Nanobody design against the Holliday junction resolvase RuvX

The starting design is a 113-residue nanobody (VHH) that lays its binding loops and part of its framework against a helix and nearby loops of RuvX, a Holliday junction resolvase from Gammaproteobacteria. Nothing here is measured: both the structures and the effects on binding are computed.

Target sequence, possibly a single domain: MNKAQVVICFDYGTSKIGVCVGETVTGSANLLDVIDNDRFLADSLKIIFLEWRPDLCIVGEPESPSEDFKKGKKSFVNLIKTEFNLPIEYADETLSSQTVPKETSKHLLDSYSAKIIFEGWFNKK

Starting nanobody: QVQLQESGGGLVQAGGSLRLSCAASGNTLSSNAVGWYRQAPGKEREFVAAISRRGDTVYADSVKGRFTISRDNAKNTVYLQMNSLKPEDTAVYYCASRYPRYWGQGTQVTVSS

Backbone model:
Amino acid sequence: MNKAQVVICFDYGTSKIGVCVGETVTGSANLLDVIDNDRFLADSLKIIFLEWRPDLCIVGEPESPSEDFKKGKKSFVNLIKTEFNLPIEYADETLSSQTVPKETSKHLLDSYSAKIIFEGWFNKK
Amino acid sequence: QVQLQESGGGLVQAGGSLRLSCAASGNTLSSNAVGWYRQAPGKEREFVAAISRRGDTVYADSVKGRFTISRDNAKNTVYLQMNSLKPEDTAVYYCASRYPRYWGQGTQVTVSS
Repeated sequence: MNKAQVVICFDYGTSKIGVCVGETVTGSANLLDVIDNDRFLADSLKIIFLEWRPDLCIVGEPESPSEDFKKGKKSFVNLIKTEFNLPIEYADETLSSQTVPKETSKHLLDSYSAKIIFEGWFNKK
Repeated sequence: QVQLQESGGGLVQAGGSLRLSCAASGNTLSSNAVGWYRQAPGKEREFVAAISRRGDTVYADSVKGRFTISRDNAKNTVYLQMNSLKPEDTAVYYCASRYPRYWGQGTQVTVSS
């Protein structure tokens, strides 16, 4: 049984997906660039997974998502499982009250949310 | 802010070769994955190849074995070596960085039969 050592956390959105890579040995996390949720999504994921070679993906679970959001997230999760053969765990996104640091660039805001997802997941292990 | 400049396109006979270059301002290419995409007239833009910052590569099936993507971080440049070109490879070729958020202006490749 291998413990996951590198995880990638996703803050799924219908237009953009925030991305964070975390290391379970140190508990440290790195923001990655937000990726567009468009027709090149599988190729964007392929590049990320080749670069970081994660053992596990974590996807946030927001409160009261819309029907379109739920359908899109299901397709996203299925893509990861079937084309990349990676396991998925879910993490609670109810930490929306957390303050994003002012220095966080606008292009990384969704990725900071993915970092919060990693931290929540990591601290519950 | 990133600006990408493609170069190296042109007219070539089927079976020939071209090398495309993608140069970026600043140091963005050394810290990001870069992809090549293409768009033929009347068609949607499609994926061609990508290289991670560590040098891992992925190719579309239609170009595997014929195209090679590489990077030179000292020059902040990514290359696409295109061999055994076919008329079907005729398109405007674009490079993109950061999981393809930033697009270049494109360079035309025309392969005559």

Numbering is sequential along each chain and follows no antibody scheme. In the framework, Tyr37, Arg45 and Trp103 gather around target Phe40, Phe47 meets target Asp43, and Glu44 pairs with target Arg39. Binder Ala33 and Ala50 rest against Ile47 on the target helix. In CDR2, Ser52 and Arg53 engage target Glu51, while Asp56 forms a salt bridge with the target's own Arg53. From CDR3, Tyr99 reaches target Asp33, Ile35 and Ile48. Each round is compared with the baseline, the best design so far.

Round 1. D56L, in CDR2, ranks far worse. The swap replaces the carboxylate that pairs with target Arg53 with a hydrocarbon of similar size. Losing a polar partner for that arginine may be the cause, but the variant cannot be placed reliably on the target, so its contacts are unknown. Asp56 stays.

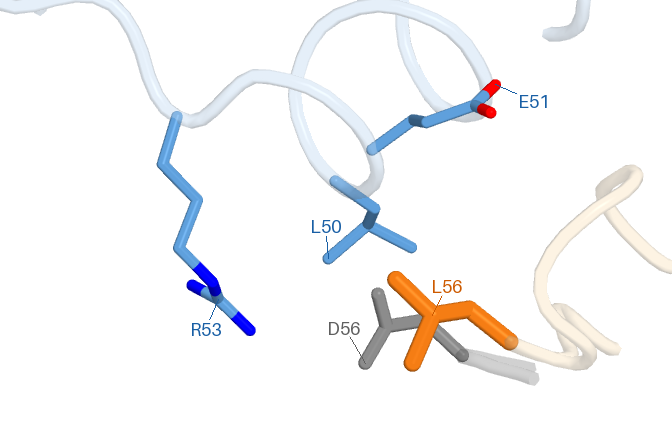
The D56L swap beside target Leu50, Glu51 and Arg53, with the old side chain gray, the new one orange and target residues blue. Dashes in these pictures mark polar contacts in a single prediction; some don't hold up in repeat predictions, and the text doesn't count them.

Round 2. V58L in CDR2 and R98S in CDR3 are together predicted to improve binding. Val58 lies against target Lys46 and Leu50, whereas Leu58 keeps only Lys46. Arg98 grazes target Asp33 and Val34, and the smaller serine grazes Ser44 and Ile47 instead. Binder Pro100 also settles against target Asp33. Removing a long, little-used arginine may help CDR3 fit, but neither swap can be credited alone. Both enter the baseline.

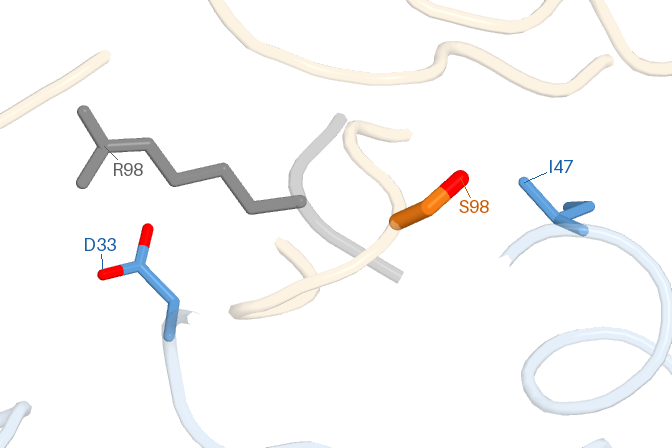
The R98S swap with target Asp33 and Ile47.

Round 3. T57I, in CDR2, leaves predicted binding about the same. Thr57 only brushes target Leu50, and isoleucine finds no lasting contact, which suggests that this position contributes little. A hydrogen bond from binder Tyr99 to target Glu51 disappears without evident cost. The baseline keeps Thr57.

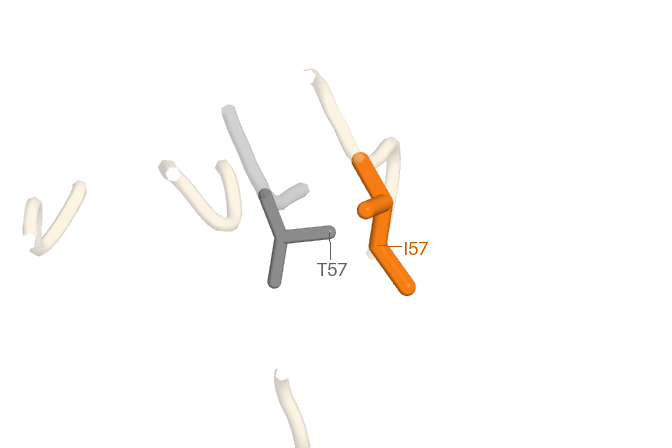
The T57I swap, with no target residue near enough to draw.

Round 4. P100N, in CDR3, comes out ahead in the prediction. Proline leans on target Asp33, while asparagine hydrogen-bonds to target Ser44, a partner that binder Arg101 gives up. Binder Ser98 now sits against target Asp33 and hydrogen-bonds to it, and binder Tyr37 gains target Asp43. A polar amide and a freer backbone plausibly let the loop rearrange. Asn100 is carried forward.

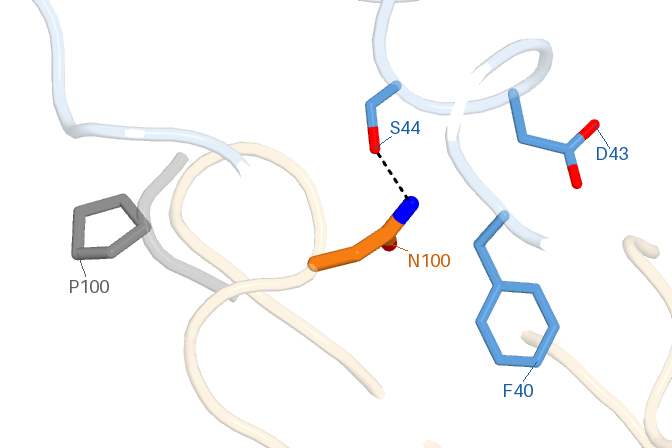
The P100N swap with target Phe40, Asp43 and Ser44, the old binder laid onto the new pose.

Round 5. With A50G, in CDR2, the modelled interaction gets weaker. The alanine methyl touches target Ile47, and glycine has no side chain to replace it. The likely cost is a small hydrophobic contact, perhaps along with some backbone rigidity. Ala50 is retained.

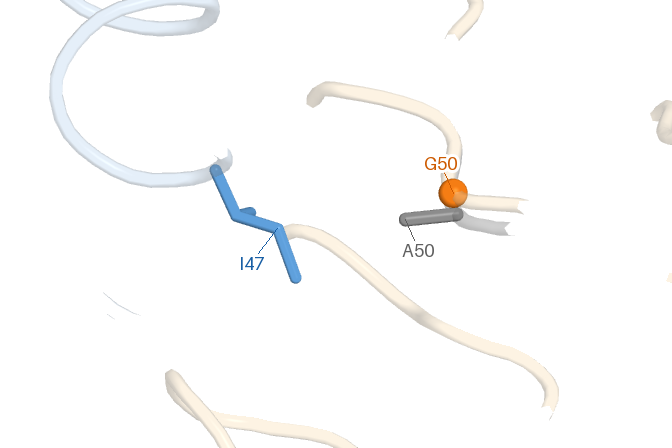
The A50G swap next to target Ile47.

Round 6. Y99D, in CDR3, is predicted to impair binding severely. In the baseline, Tyr99 nestles among target Leu32, Ile35, Ile47 and Ile48, hydrogen-bonds to Glu51 and Trp52, and has a backbone hydrogen bond with Ser44. The variant yields no trustworthy binding arrangement. A short, charged aspartate probably cannot fill this largely hydrophobic site, and Tyr99 stays.

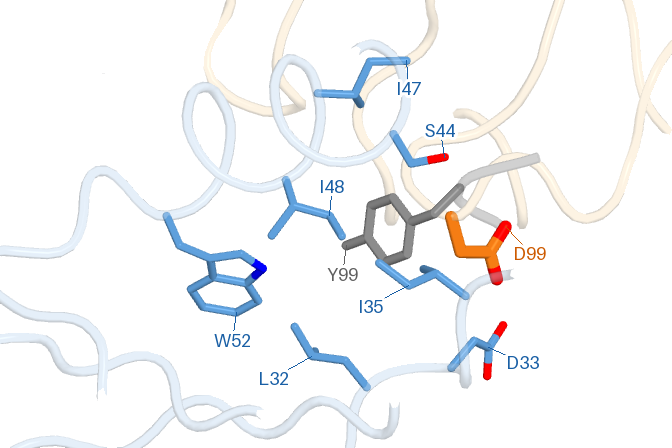
The Y99D swap among target Leu32, Ile35, Ser44, Ile47, Ile48 and Trp52.

Round 7. N100R ranks worse. Arginine keeps the hydrogen bond to target Ser44 and adds a salt bridge with target Asp38. However, binder Tyr99 loses its contact with target Leu32 and its backbone hydrogen bond with Ser44, and binder Tyr37 leaves target Asp43. The new charge pair seems not to repay the disturbance around it, and the swap is dropped.

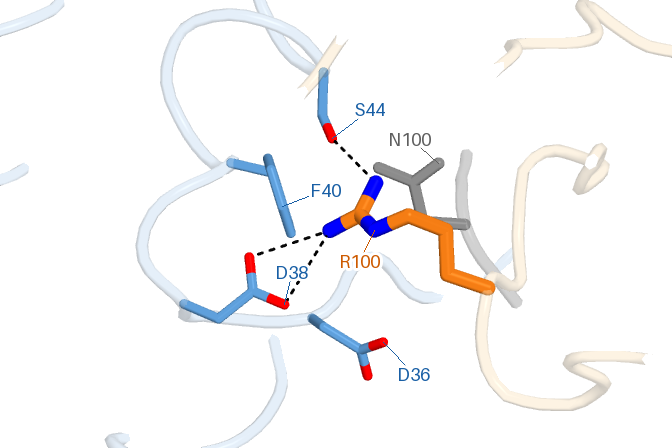
The N100R swap with target Asp36, Asp38, Phe40 and Ser44, the old binder laid onto the new pose.

Round 8. Predicted binding is weaker with A33L, in CDR1. In this baseline, Ala33 only skims target Ile47 and Glu51. Leucine makes fuller contact with Ile47, but framework Arg45 loses its backbone hydrogen bond to target Arg39, and framework Phe47 parts from target Asp43. The extra bulk may lever the framework away from the target. Ala33 remains.

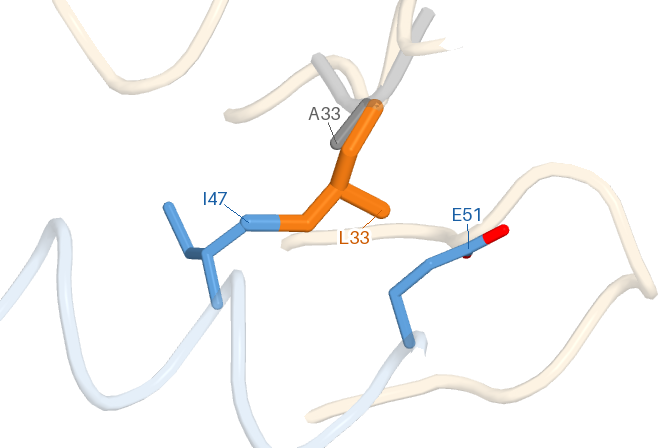
The A33L swap facing target Ile47 and Glu51.

Round 9. D56N and N100H together come out far behind in the prediction. Asn56 still touches target Leu50 but, being neutral, loses the salt bridge to target Arg53. His100 gives up the hydrogen bond to target Ser44 and finds no stable partner. Binder Tyr99 also loses its hydrogen bonds to target Glu51 and Trp52, and a new contact between binder Leu58 and target Leu50 apparently does not compensate. The effects of the two swaps cannot be separated, and neither is kept.

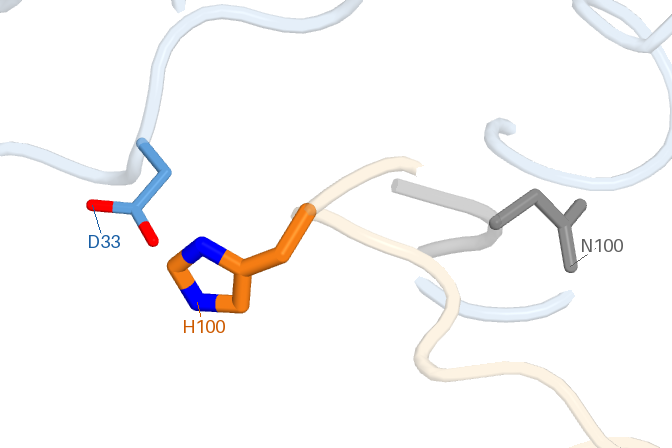
The N100H swap with target Asp33, the old binder laid onto the new pose.

Round 10. S98Y, in CDR3, is predicted to impair binding. Serine fits against target Asp33 and hydrogen-bonds to it, whereas tyrosine makes only glancing contact. The long, rigid side chain probably cannot put its hydroxyl in the same place, a loss that seems to outweigh binder Ala33 closing onto target Ile47. Ser98 stays.

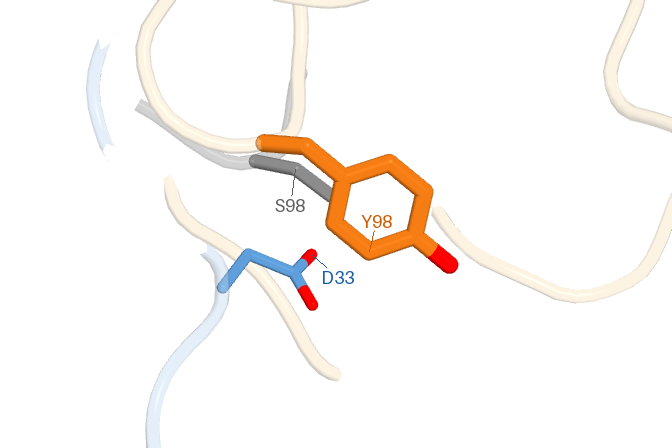
The S98Y swap beside target Asp33.

Round 11. With Y99R, the modelled interaction gets much weaker. Tyrosine's hydrophobic contacts and hydrogen bonds give way to a faint touch on target Asp33. The losses spread: binder Tyr37, Arg45 and Ser52 lose contacts with target Phe40, Arg39 and Glu51, respectively. Taken with the aspartate result, this suggests that the site suits an aromatic ring better than a charge of either sign. The baseline is unchanged.

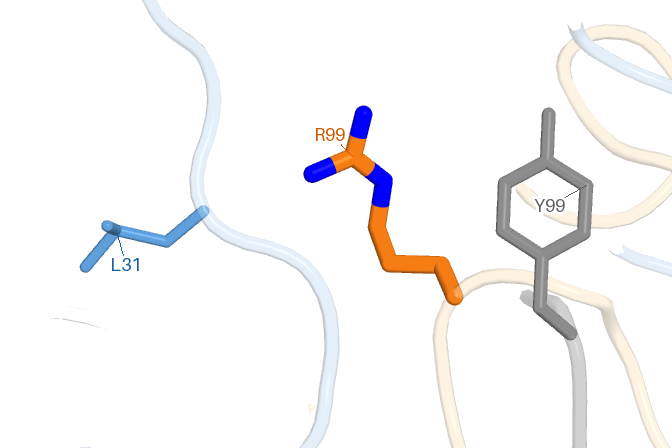
The Y99R swap with target Leu31, the old binder laid onto the new pose.

Round 12. A50T comes out behind in the prediction. Alanine sits snugly against target Ile47, while threonine only brushes Ile47 and Leu50. Since glycine also ranks worse, a methyl group appears to be the best fit tried, with threonine perhaps too branched or too polar. Ala50 is kept.

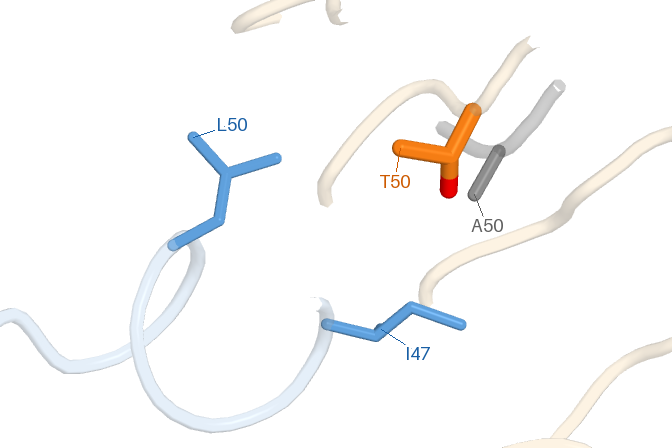
The A50T swap near target Ile47 and Leu50.

Round 13. S52R, in CDR2, ranks far worse. Serine lies close against target Glu51. Although arginine could in principle pair with that glutamate, the prediction finds no dependable placement for the variant. There may be too little room, and binder Arg53 already supplies a positive charge nearby. Ser52 remains.

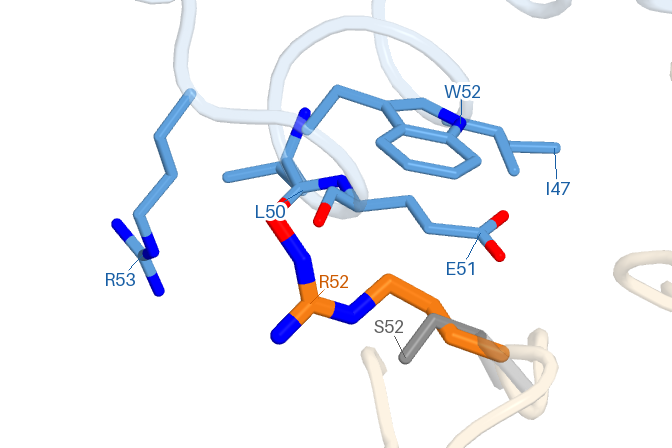
The S52R swap with target Ile47, Leu50, Glu51, Trp52 and Arg53.

Round 14. Predicted binding is stronger with N100Y. The pose shifts, and in place of asparagine's hydrogen bond to target Ser44, the tyrosine lies against target Lys16, Val34, Asp36 and His107. Binder Phe47, Ser52 and Arg54 gain contacts with target Phe40, Ile47 and Glu51, respectively. In exchange, binder Asp56 loses its salt bridge, Ser98 its hydrogen bond to target Asp33, and Tyr37 its contact with target Asp43. The broad surface covered by the ring, together with the new fit, plausibly outweighs these losses. Tyr100 joins the baseline.

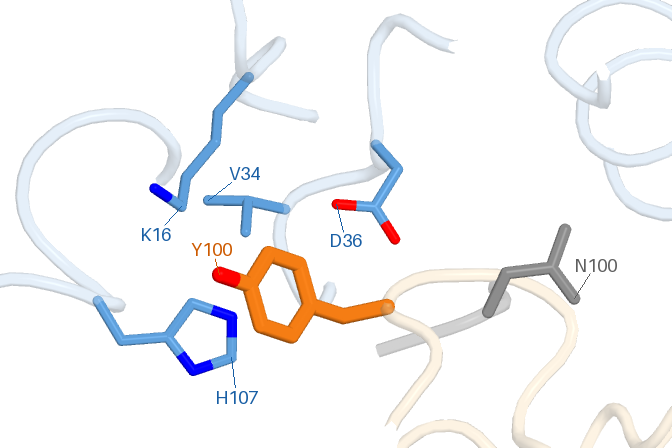
The N100Y swap with target Lys16, Val34, Asp36 and His107, the old binder laid onto the new pose.

Round 15. S98I ranks about level with the baseline. In the shifted pose, Ser98 has a backbone hydrogen bond with target Ser44, whereas isoleucine rests on target Ile47 and Ile48. Binder Tyr100 gains a backbone hydrogen bond with target Val34, but Tyr99, Tyr100 and Arg101 each lose an interaction with target Asp36. Gains and losses appear to cancel, and Ser98 stays.

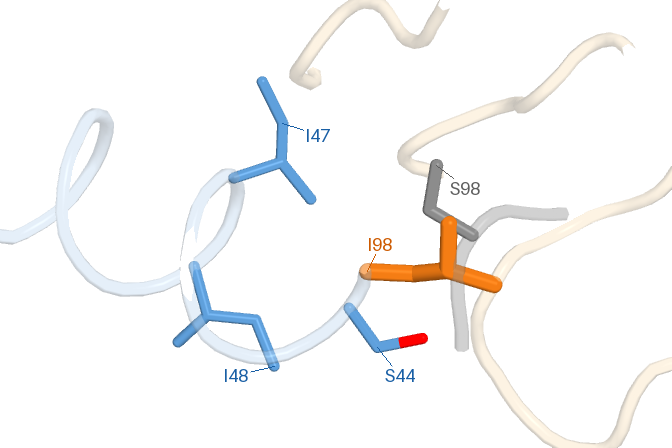
The S98I swap with target Ser44, Ile47 and Ile48.

Round 16. Y99E combined with Y100N makes predicted binding far weaker. In the baseline, Tyr99 lies along target Leu32 through Ile35, touches Ile48 and pairs its backbone with that of Asp36, while Tyr100 covers the adjoining patch. With both rings gone, no credible pose emerges. Asn100 is tolerated in earlier baselines and other charges at position 99 fare badly, so Glu99 is the likelier main cause, though this round does not isolate it. Both tyrosines stay.

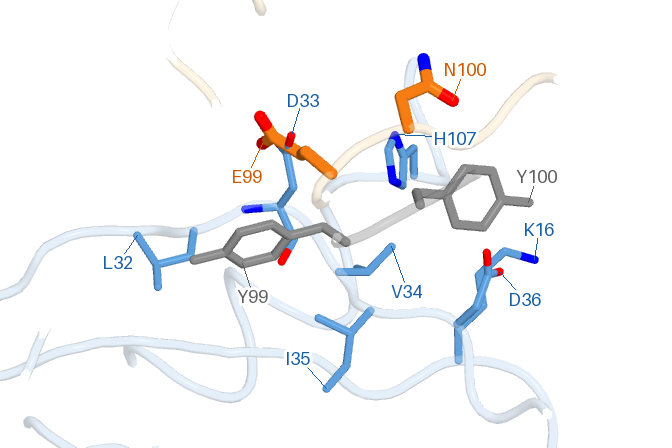
The Y99E and Y100N swaps with target Lys16, Leu32 through Asp36, and His107, the variant laid onto the earlier design's pose.

The best design overall is the round 14 baseline, which carries V58L, R98S and P100Y, the last reached by way of asparagine. It ranks far better than the start, and its interface is predicted with confidence.

Final nanobody: QVQLQESGGGLVQAGGSLRLSCAASGNTLSSNAVGWYRQAPGKEREFVAAISRRGDTLYADSVKGRFTISRDNAKNTVYLQMNSLKPEDTAVYYCASSYYRYWGQGTQVTVSS

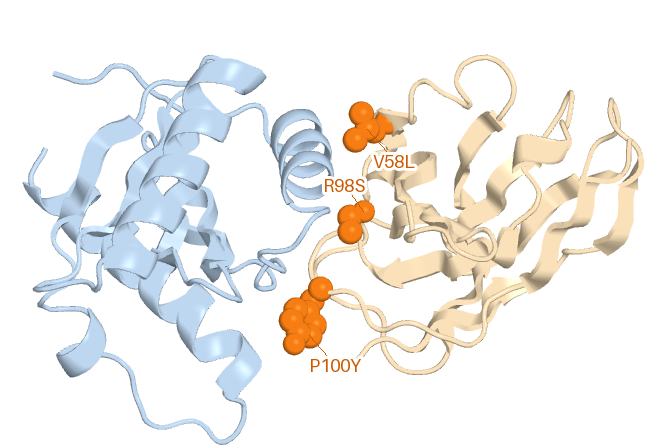
The whole final complex, with the target pale blue, the binder pale orange and the side chains that differ from the start as orange spheres.

Against this target, the predictions favor neighboring tyrosines in CDR3: Tyr99 on the hydrophobic surface around target Leu32, Ile35 and Ile48, and Tyr100 on the patch formed by Lys16, Val34, Asp36 and His107. Beside them, binder Arg101 pairs with target Asp36 and Asp38. The framework aromatics Tyr37, Phe47 and Trp103 surround target Phe40, and binder Glu44 and Arg45 hold target Arg39, although no swap tests these residues or Arg101.

Facing Ile47 and Glu51 on the target helix, the predictions favor small binder side chains, namely Ala33, Ala50 and Ser52, with binder Arg53 supplying the salt bridge. Binder Asp56 is best kept, though its own salt bridge is absent from the final pose. Leu58 and Ser98 are favored as a pair; position 98 also accepts isoleucine in the final pose, and position 57 appears to matter little. The changes to avoid are a charge at position 99, bulk at 33 or 52, glycine or threonine at 50, leucine at 56, tyrosine at 98 and arginine at 100. A new contact is worth judging by what happens to the rest of the interface, since a local gain can come with weaker predicted binding.